A tryptophan set in a helix, beside a short strand, marked the binding site on the target, a rhodanese domain-containing protein from the grasses (Poaceae). The design was a 75-residue minibinder. All structures and outcomes here came from computer prediction, and none was confirmed by experiment.

Target sequence: MGSLRGGGSGVQEAAAEREARSVDAEEACALLSAGRHRYLDVRMWEDFDKGHVAGARNVPYYLSVTPRAREKNPHFVDQVAALYATHDPIIVGCRSGVRSKLATADLVAAGFKNVRNLEGGYLSLLRAANQEPPET

Starting binder: QAYPASVRRLRSPDPARPRYLLELPSGNVIVLELGRPGDPEARAALRRILRRILSPADAEAAVREAFRQIEELAQ

Predicted structure:
Amino acid sequence: MGSLRGGGSGVQEAAAEREARSVDAEEACALLSAGRHRYLDVRMWEDFDKGHVAGARNVPYYLSVTPRAREKNPHFVDQVAALYATHDPIIVGCRSGVRSKLATADLVAAGFKNVRNLEGGYLSLLRAANQEPPET
Amino acid sequence: QAYPASVRRLRSPDPARPRYLLELPSGNVIVLELGRPGDPEARAALRRILRRILSPADAEAAVREAFRQIEELAQ
């Protein structure tokens, strides 16, 4: 079986790996259009249902948000591992990119080798799809 | 009519509390943990989640289909 490094355990290494594993909306669109990459949407179920990337799968990072607390999905990594192999190329997105950055770090720590956070999240993909400016 | 959802069994650290992954055709993924066969609390919890995203008729059909598949996997 593939070996897992202790990658992501050190603060300096984890931070560098997270930065190297991000894409912007233009890159994400290209990768998804090429058909090699999967899109993992980590928003809550209701938000996914209102609109999402075609072919995306939804595994919420938080199960609920109340005034008192955010309830993290305790099975997040196990759920993703049931859907994808550790070297599958995955783009991880939420609404704005903040939650999915945390989700990407958790997946890297669990041994996923080819996961990338979508900077700007689903909102950035919508903006890119509605605007085709040569330079913004 | 039968709702086209898929269920698979997940690894569970407690064999008395098996876990199942339900995937809807839309791409929503839901995990259930049962405390006993046909667990009515798990069934009610699934219904509440599905009513957040499906019509009442589709939610009930999806619950029936999910538990039919869970029973099959438990054999």

At the start, the binder's third strand paired with the target's backbone at Asn58, and its first helix lay against the target's Trp45 and Glu46. Each round mutated the parent sequence, meaning the best design so far.

Round 1 made L10I in a binder loop, where leucine had only grazed the target's Ala82. The modeled complex suggested tighter binding. Isoleucine packed against Ala82, perhaps because branching nearer the backbone suited that small surface. Binder Leu21 and Val29 also reached the target's Leu83, although binder Arg19 lost a hydrogen bond to His75. The mutation was kept.

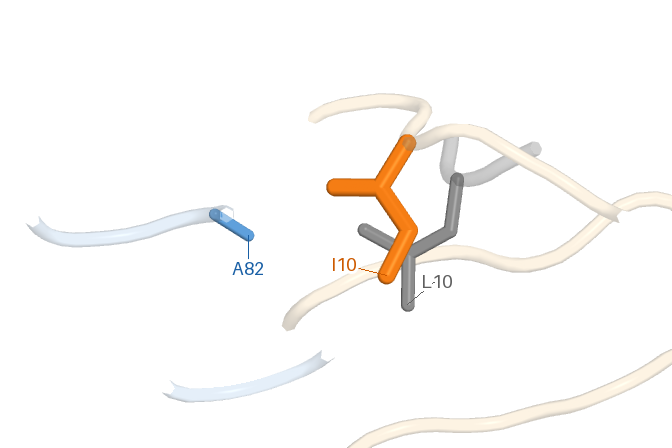
L10I beside Ala82, with the old side chain in gray, the new one in orange and target residues in blue. Throughout, dashed lines are the polar contacts of just the one model drawn; the discussion ignores those that don't recur across predictions.

Round 2 made N28Q in the third strand, where asparagine had packed against the target's Trp45 and Phe48 and hydrogen-bonded to Asn58. A large improvement was predicted. Glutamine touched all three and now hydrogen-bonded to the backbone of Trp45, probably because its extra methylene lengthened the amide's reach. N28Q joined the parent sequence.

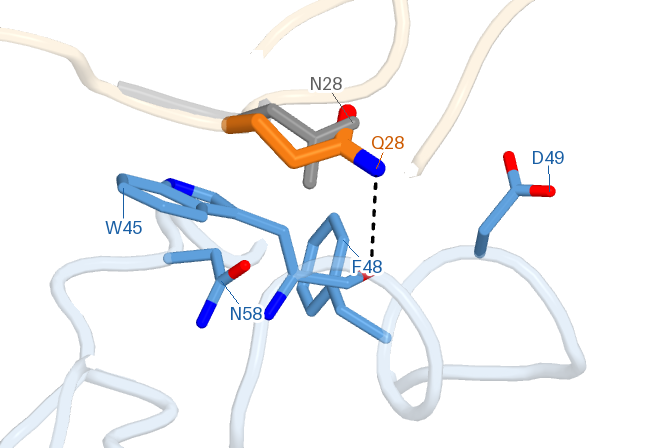
N28Q with the target's Trp45, Phe48, Asp49 and Asn58.

Round 3 combined I30L and I49Y, replacing two isoleucines that rested on the target's Trp45. The computed call was far worse. No reliable pose emerged. Crowding around the tryptophan was plausible, but this pair could not show which mutation was responsible.

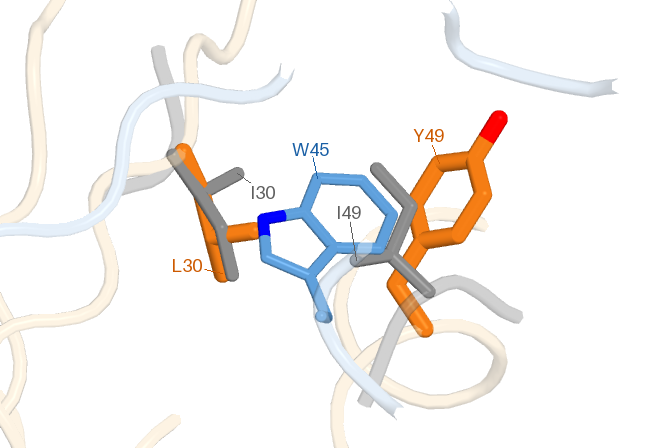
I30L and I49Y around the target's Trp45.

Round 4 paired S26R with V29K. The loop serine had skimmed the target's Phe48, His52 and Ala56, while the valine made backbone hydrogen bonds to Trp45 and Asn58 and packed against Val59 and Leu83. In the model, the pair seemed to diminish affinity sharply. The binder could not be placed with confidence, possibly because lysine brought a charge onto a hydrophobic patch, though arginine may have contributed.

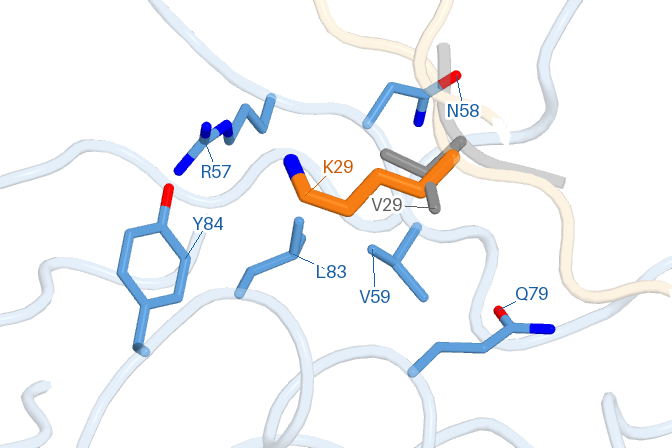
V29K laid onto the parent's pose, near the target's Asn58, Val59 and Leu83.

Round 5 introduced L21K and E23P into the second strand, where leucine had touched the target's Leu83 and glutamate had formed a salt bridge with Arg57. The variant showed much poorer predicted binding. Its pose was uncertain. Either mutation could have been at fault, since lysine put a charge in place of a nonpolar contact, and proline removed the acid and tends to disrupt strands.

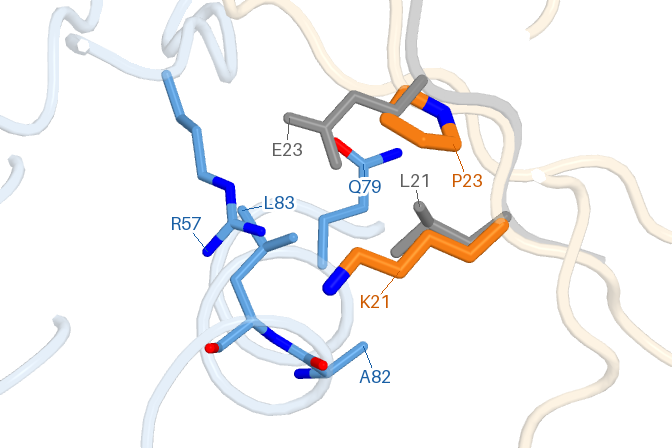
L21K and E23P laid onto the parent's pose, near the target's Arg57 and Leu83.

Round 6 considered V31T and I49L, at residues that had packed against the target's Gln79 and Trp45, respectively. Relative to the parent sequence, expected affinity was greatly lowered. Threonine hydrogen-bonded to Gln79 and touched His75, and leucine still met Trp45. However, binder Arg19 lost a salt bridge to the target's Asp78, and binder Leu21 and Arg52 lost packing on Leu83 and Glu46. These losses may have outweighed the new bond.

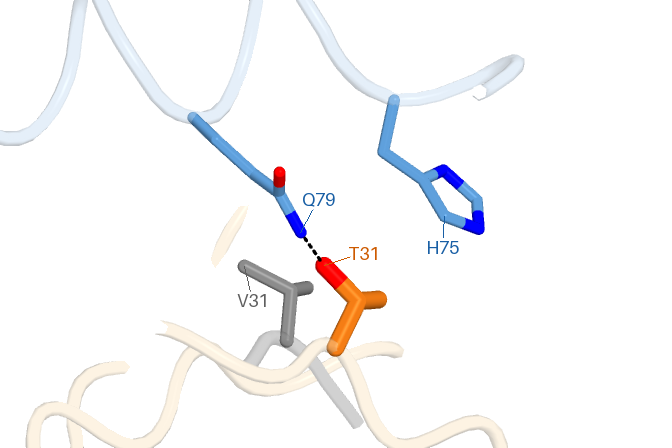
V31T with the target's His75 and Gln79.

Round 7 made R19L in the second strand, replacing the arginine that paired with the target's Asp78. The modeled complex suggested much looser binding. No dependable pose was found. Leucine could not form the salt bridge, which may have mattered in this parent sequence.

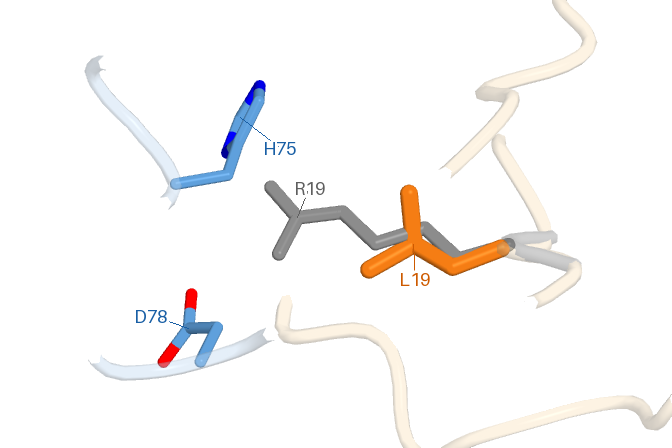
R19L laid onto the parent's pose, near the target's His75 and Asp78.

Round 8 combined R8F and E23W. The first-strand arginine had hydrogen-bonded to the backbone of the target's Ala82, and the glutamate had paired with Arg57. A severe impairment was predicted. The model settled on no convincing arrangement, perhaps because two polar contacts had given way to bulky rings at once.

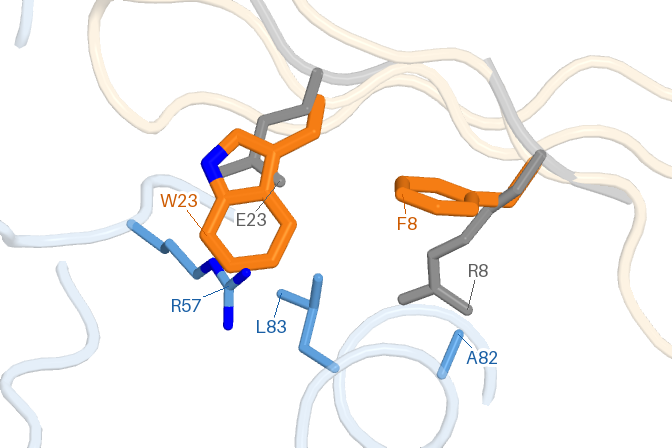
R8F and E23W laid onto the parent's pose, near the target's Arg57, Ala82 and Leu83.

Round 9 made Q28E, altering the glutamine that lay against the target's Trp45, Phe48 and Asn58 and bonded to the Trp45 backbone. The computed call was much worse. There was no trustworthy pose. Glutamate has nearly the same shape, so the likely cause was chemical: it lacks the amide's hydrogen-bond donor and places a negative charge among aromatic rings.

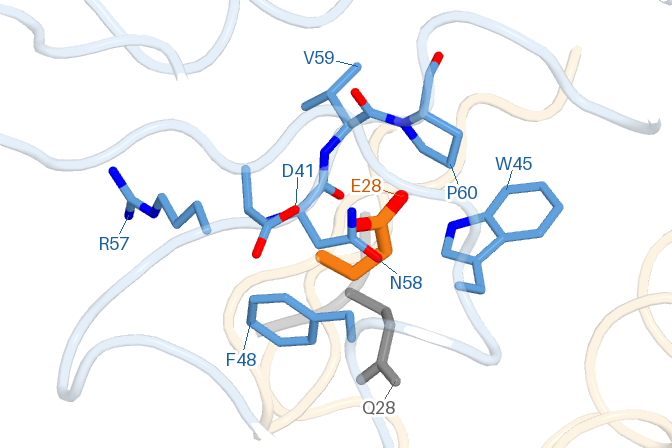
Q28E laid onto the parent's pose, near the target's Asp41, Trp45, Phe48 and Asn58.

Round 10 made R52N in the first helix. The arginine had packed against the target's Trp45 and Glu46, formed a salt bridge with Glu46 and hydrogen-bonded to the backbone of Leu63. The mutation seemed to diminish modeled affinity greatly. The binder's placement became uncertain, presumably because asparagine had neither the length nor the charge for those contacts.

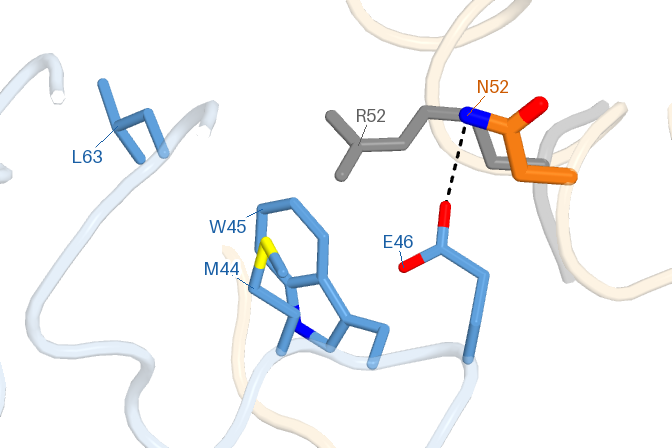
R52N with the target's Met44, Trp45, Glu46 and Leu63.

Round 11 made R8W, replacing the arginine bonded to the backbone of the target's Ala82. The variant showed far poorer predicted binding. Tryptophan packed against the target's Leu83, but the hydrogen bond vanished and binder Val29 lost its own contact with Leu83. The added packing apparently did not compensate.

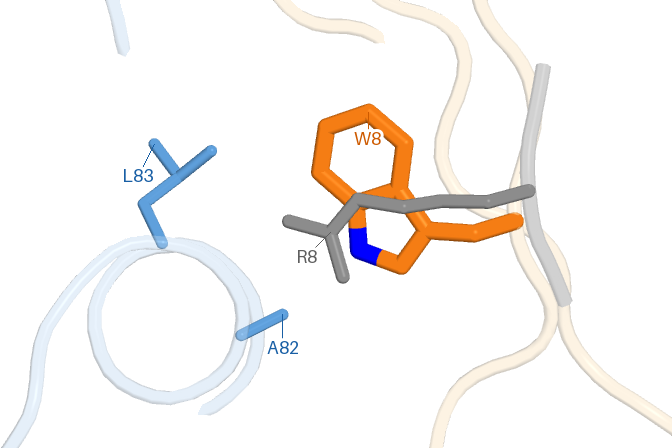
R8W with the target's Ala82 and Leu83.

Round 12 considered V31S and R52H. The valine had touched the target's Gln79, and the arginine had engaged Trp45, Glu46 and Leu63. Expected affinity fell far below that of the parent sequence. Serine hydrogen-bonded to Gln79, but histidine scarcely reached Glu46. Given round 10, loss of the arginine was the likelier cause.

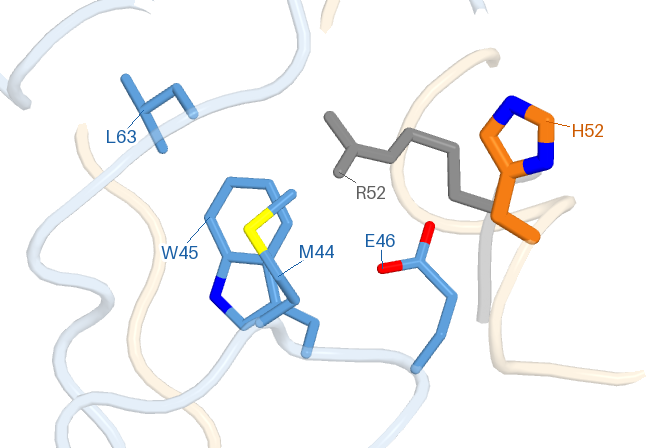
R52H with the target's Met44, Trp45, Glu46 and Leu63.

Round 13 made R8Q, again at the arginine bonded to the target's Ala82. The modeled complex suggested much weaker binding. Glutamine only brushed Ala82, and binder Ile53 lost contact with the target's Asp49. Polarity alone was apparently insufficient without arginine's reach to the backbone.

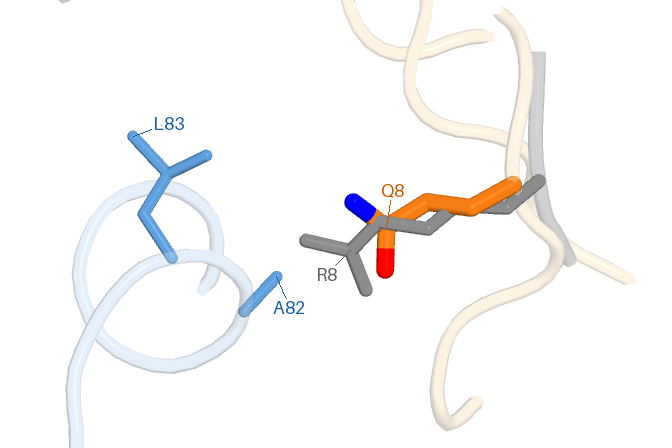
R8Q with the target's Ala82 and Leu83.

Round 14 made I49Y by itself, at the helix isoleucine resting on the target's Trp45. A large impairment was predicted. No credible pose emerged, suggesting that a ring fitted poorly beside the tryptophan. This mutation was enough to account for round 3, leaving the effect of I30L unknown.

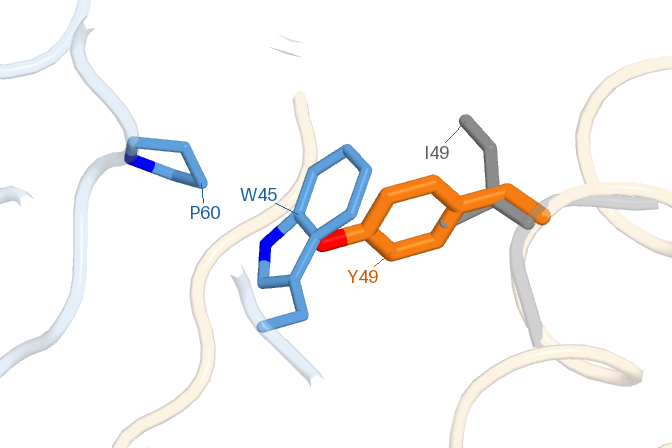
I49Y laid onto the parent's pose, near the target's Trp45 and Pro60.

Round 15 made R19Q, replacing the salt-bridge partner of the target's Asp78. The computed call was far worse. As with leucine, the pose was unreliable, consistent with this parent sequence depending on the charge pair.

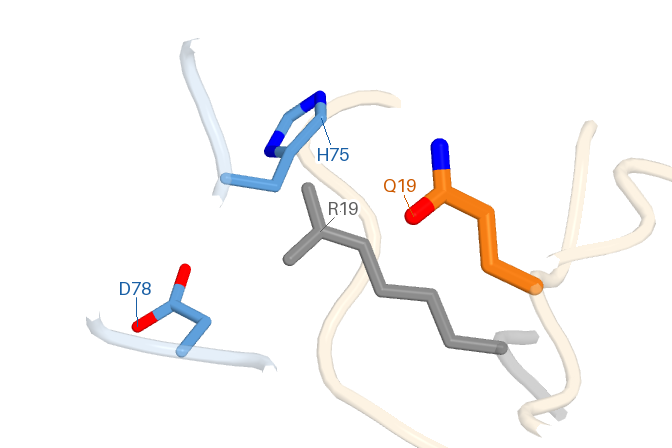
R19Q with the target's His75 and Asp78.

Round 16 paired R19L with I49D, at the residues that met the target's Asp78 and Trp45. Together they seemed to enhance modeled affinity. Leucine packed against the target's His75, aspartate still touched Trp45, and binder Ile10 and Leu21 gained contacts with Asp78 and Gln79. Because R19L alone had fared badly, I49D evidently changed what position 19 could tolerate, although the contacts did not explain how. Both mutations were carried forward.

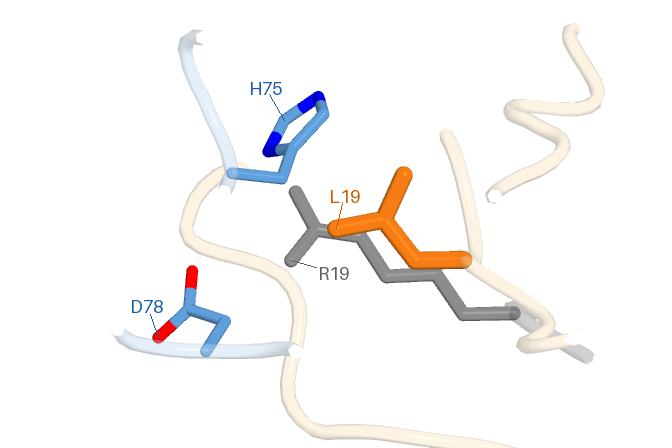
R19L with the target's His75 and Asp78.

Round 17 combined V31Y and D49F. The valine had packed against the target's His75 and Gln79, and the aspartate against Trp45. The variant showed much poorer predicted binding. It could not be positioned reliably. A ring at position 49 recalled round 14, though tyrosine may also have crowded the strand.

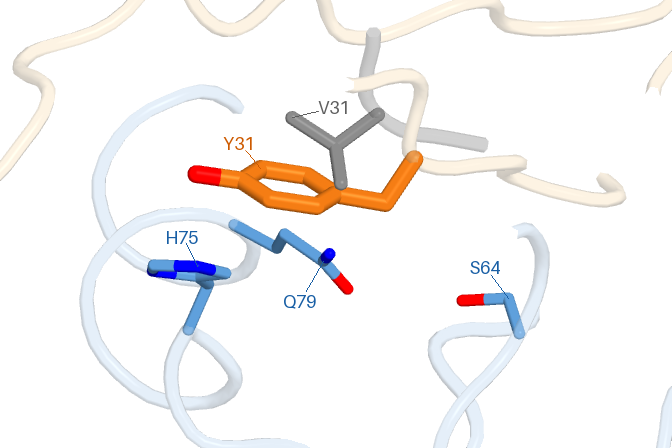
V31Y with the target's Ser64, His75 and Gln79.

Round 18 considered V29S and V31S. Binder Val29 had made backbone bonds to the target's Trp45 and Asn58 and packed against Asn58 and Val59, while binder Val31 touched His75 and Gln79. Relative to the parent sequence, expected affinity was raised. Ser29 gave up the packing but preserved the backbone bonds, and Ser31 kept its contacts and added a hydrogen bond to Gln79. That bond may have helped, but it had not rescued rounds 6 or 12, and neither serine was tested alone. Both were kept.

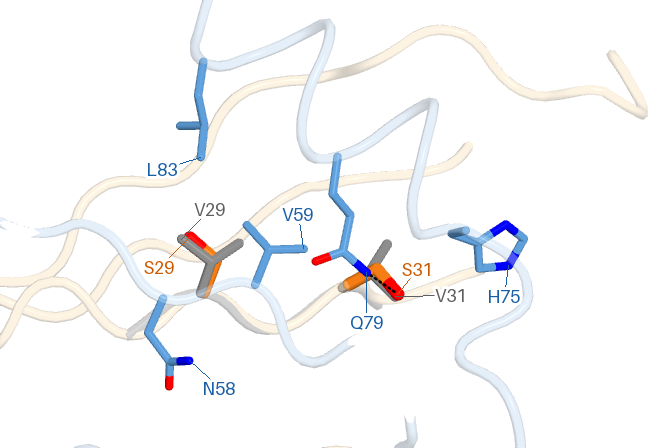
V29S and V31S with the target's Asn58, Val59, His75, Gln79 and Leu83.

Round 19 made E33L in the third strand, where glutamate had hydrogen-bonded to the target's His75. The modeled complex suggested far looser binding. The binder adopted a different pose, with leucine against the target's Cys29 and Leu32. The glutamate had probably helped fix the original orientation.

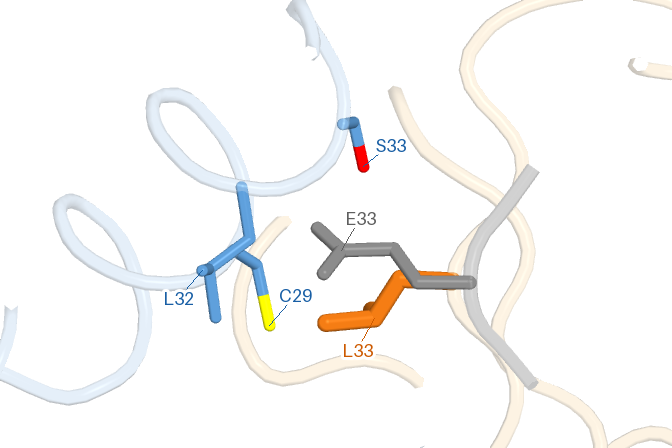
E33L, with the old binder laid onto the new pose, near the target's Cys29, Leu32 and Ser33.

The best design was that of round 18, carrying L10I, R19L, N28Q, V29S, V31S and I49D. Its modeled interface was confident, and its predicted binding was far better than that of the starting binder.

Final binder: QAYPASVRRIRSPDPARPLYLLELPSGQSISLELGRPGDPEARAALRRDLRRILSPADAEAAVREAFRQIEELAQ

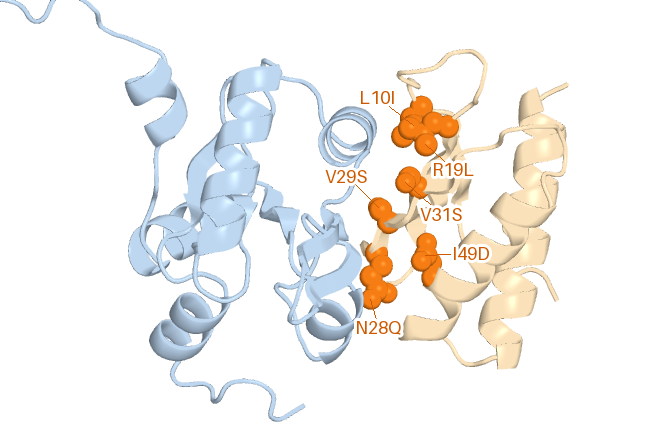
The final complex, with the target in pale blue, the binder in pale orange and mutated side chains as orange spheres.

The predictions favored a binder that paired its strand with the target's Asn58 through positions 27 and 29 and surrounded the target's Trp45. On the binder, this called for glutamine's neutral amide at 28 and a long, positive arginine at 52 facing the target's Glu46, with Ile30, Asp49 and Ile53 completing the packing. Toward the target's His75, Gln79 and Ala82, the model favored arginine at binder position 8, isoleucine at 10 and a hydrogen-bonding glutamate at 33. Binder Leu21 and Glu23 maintained contacts with the target's Leu83 and Arg57, though neither was tested singly.

Some preferences depended on context: serines at 29 and 31 were favored as a pair, and leucine at 19 only alongside aspartate at 49. The predictions argued against an acid at 28, a ring at 49, shorter side chains at 8 or 52, and trading the polar contacts at 8 or 33 for hydrophobic bulk.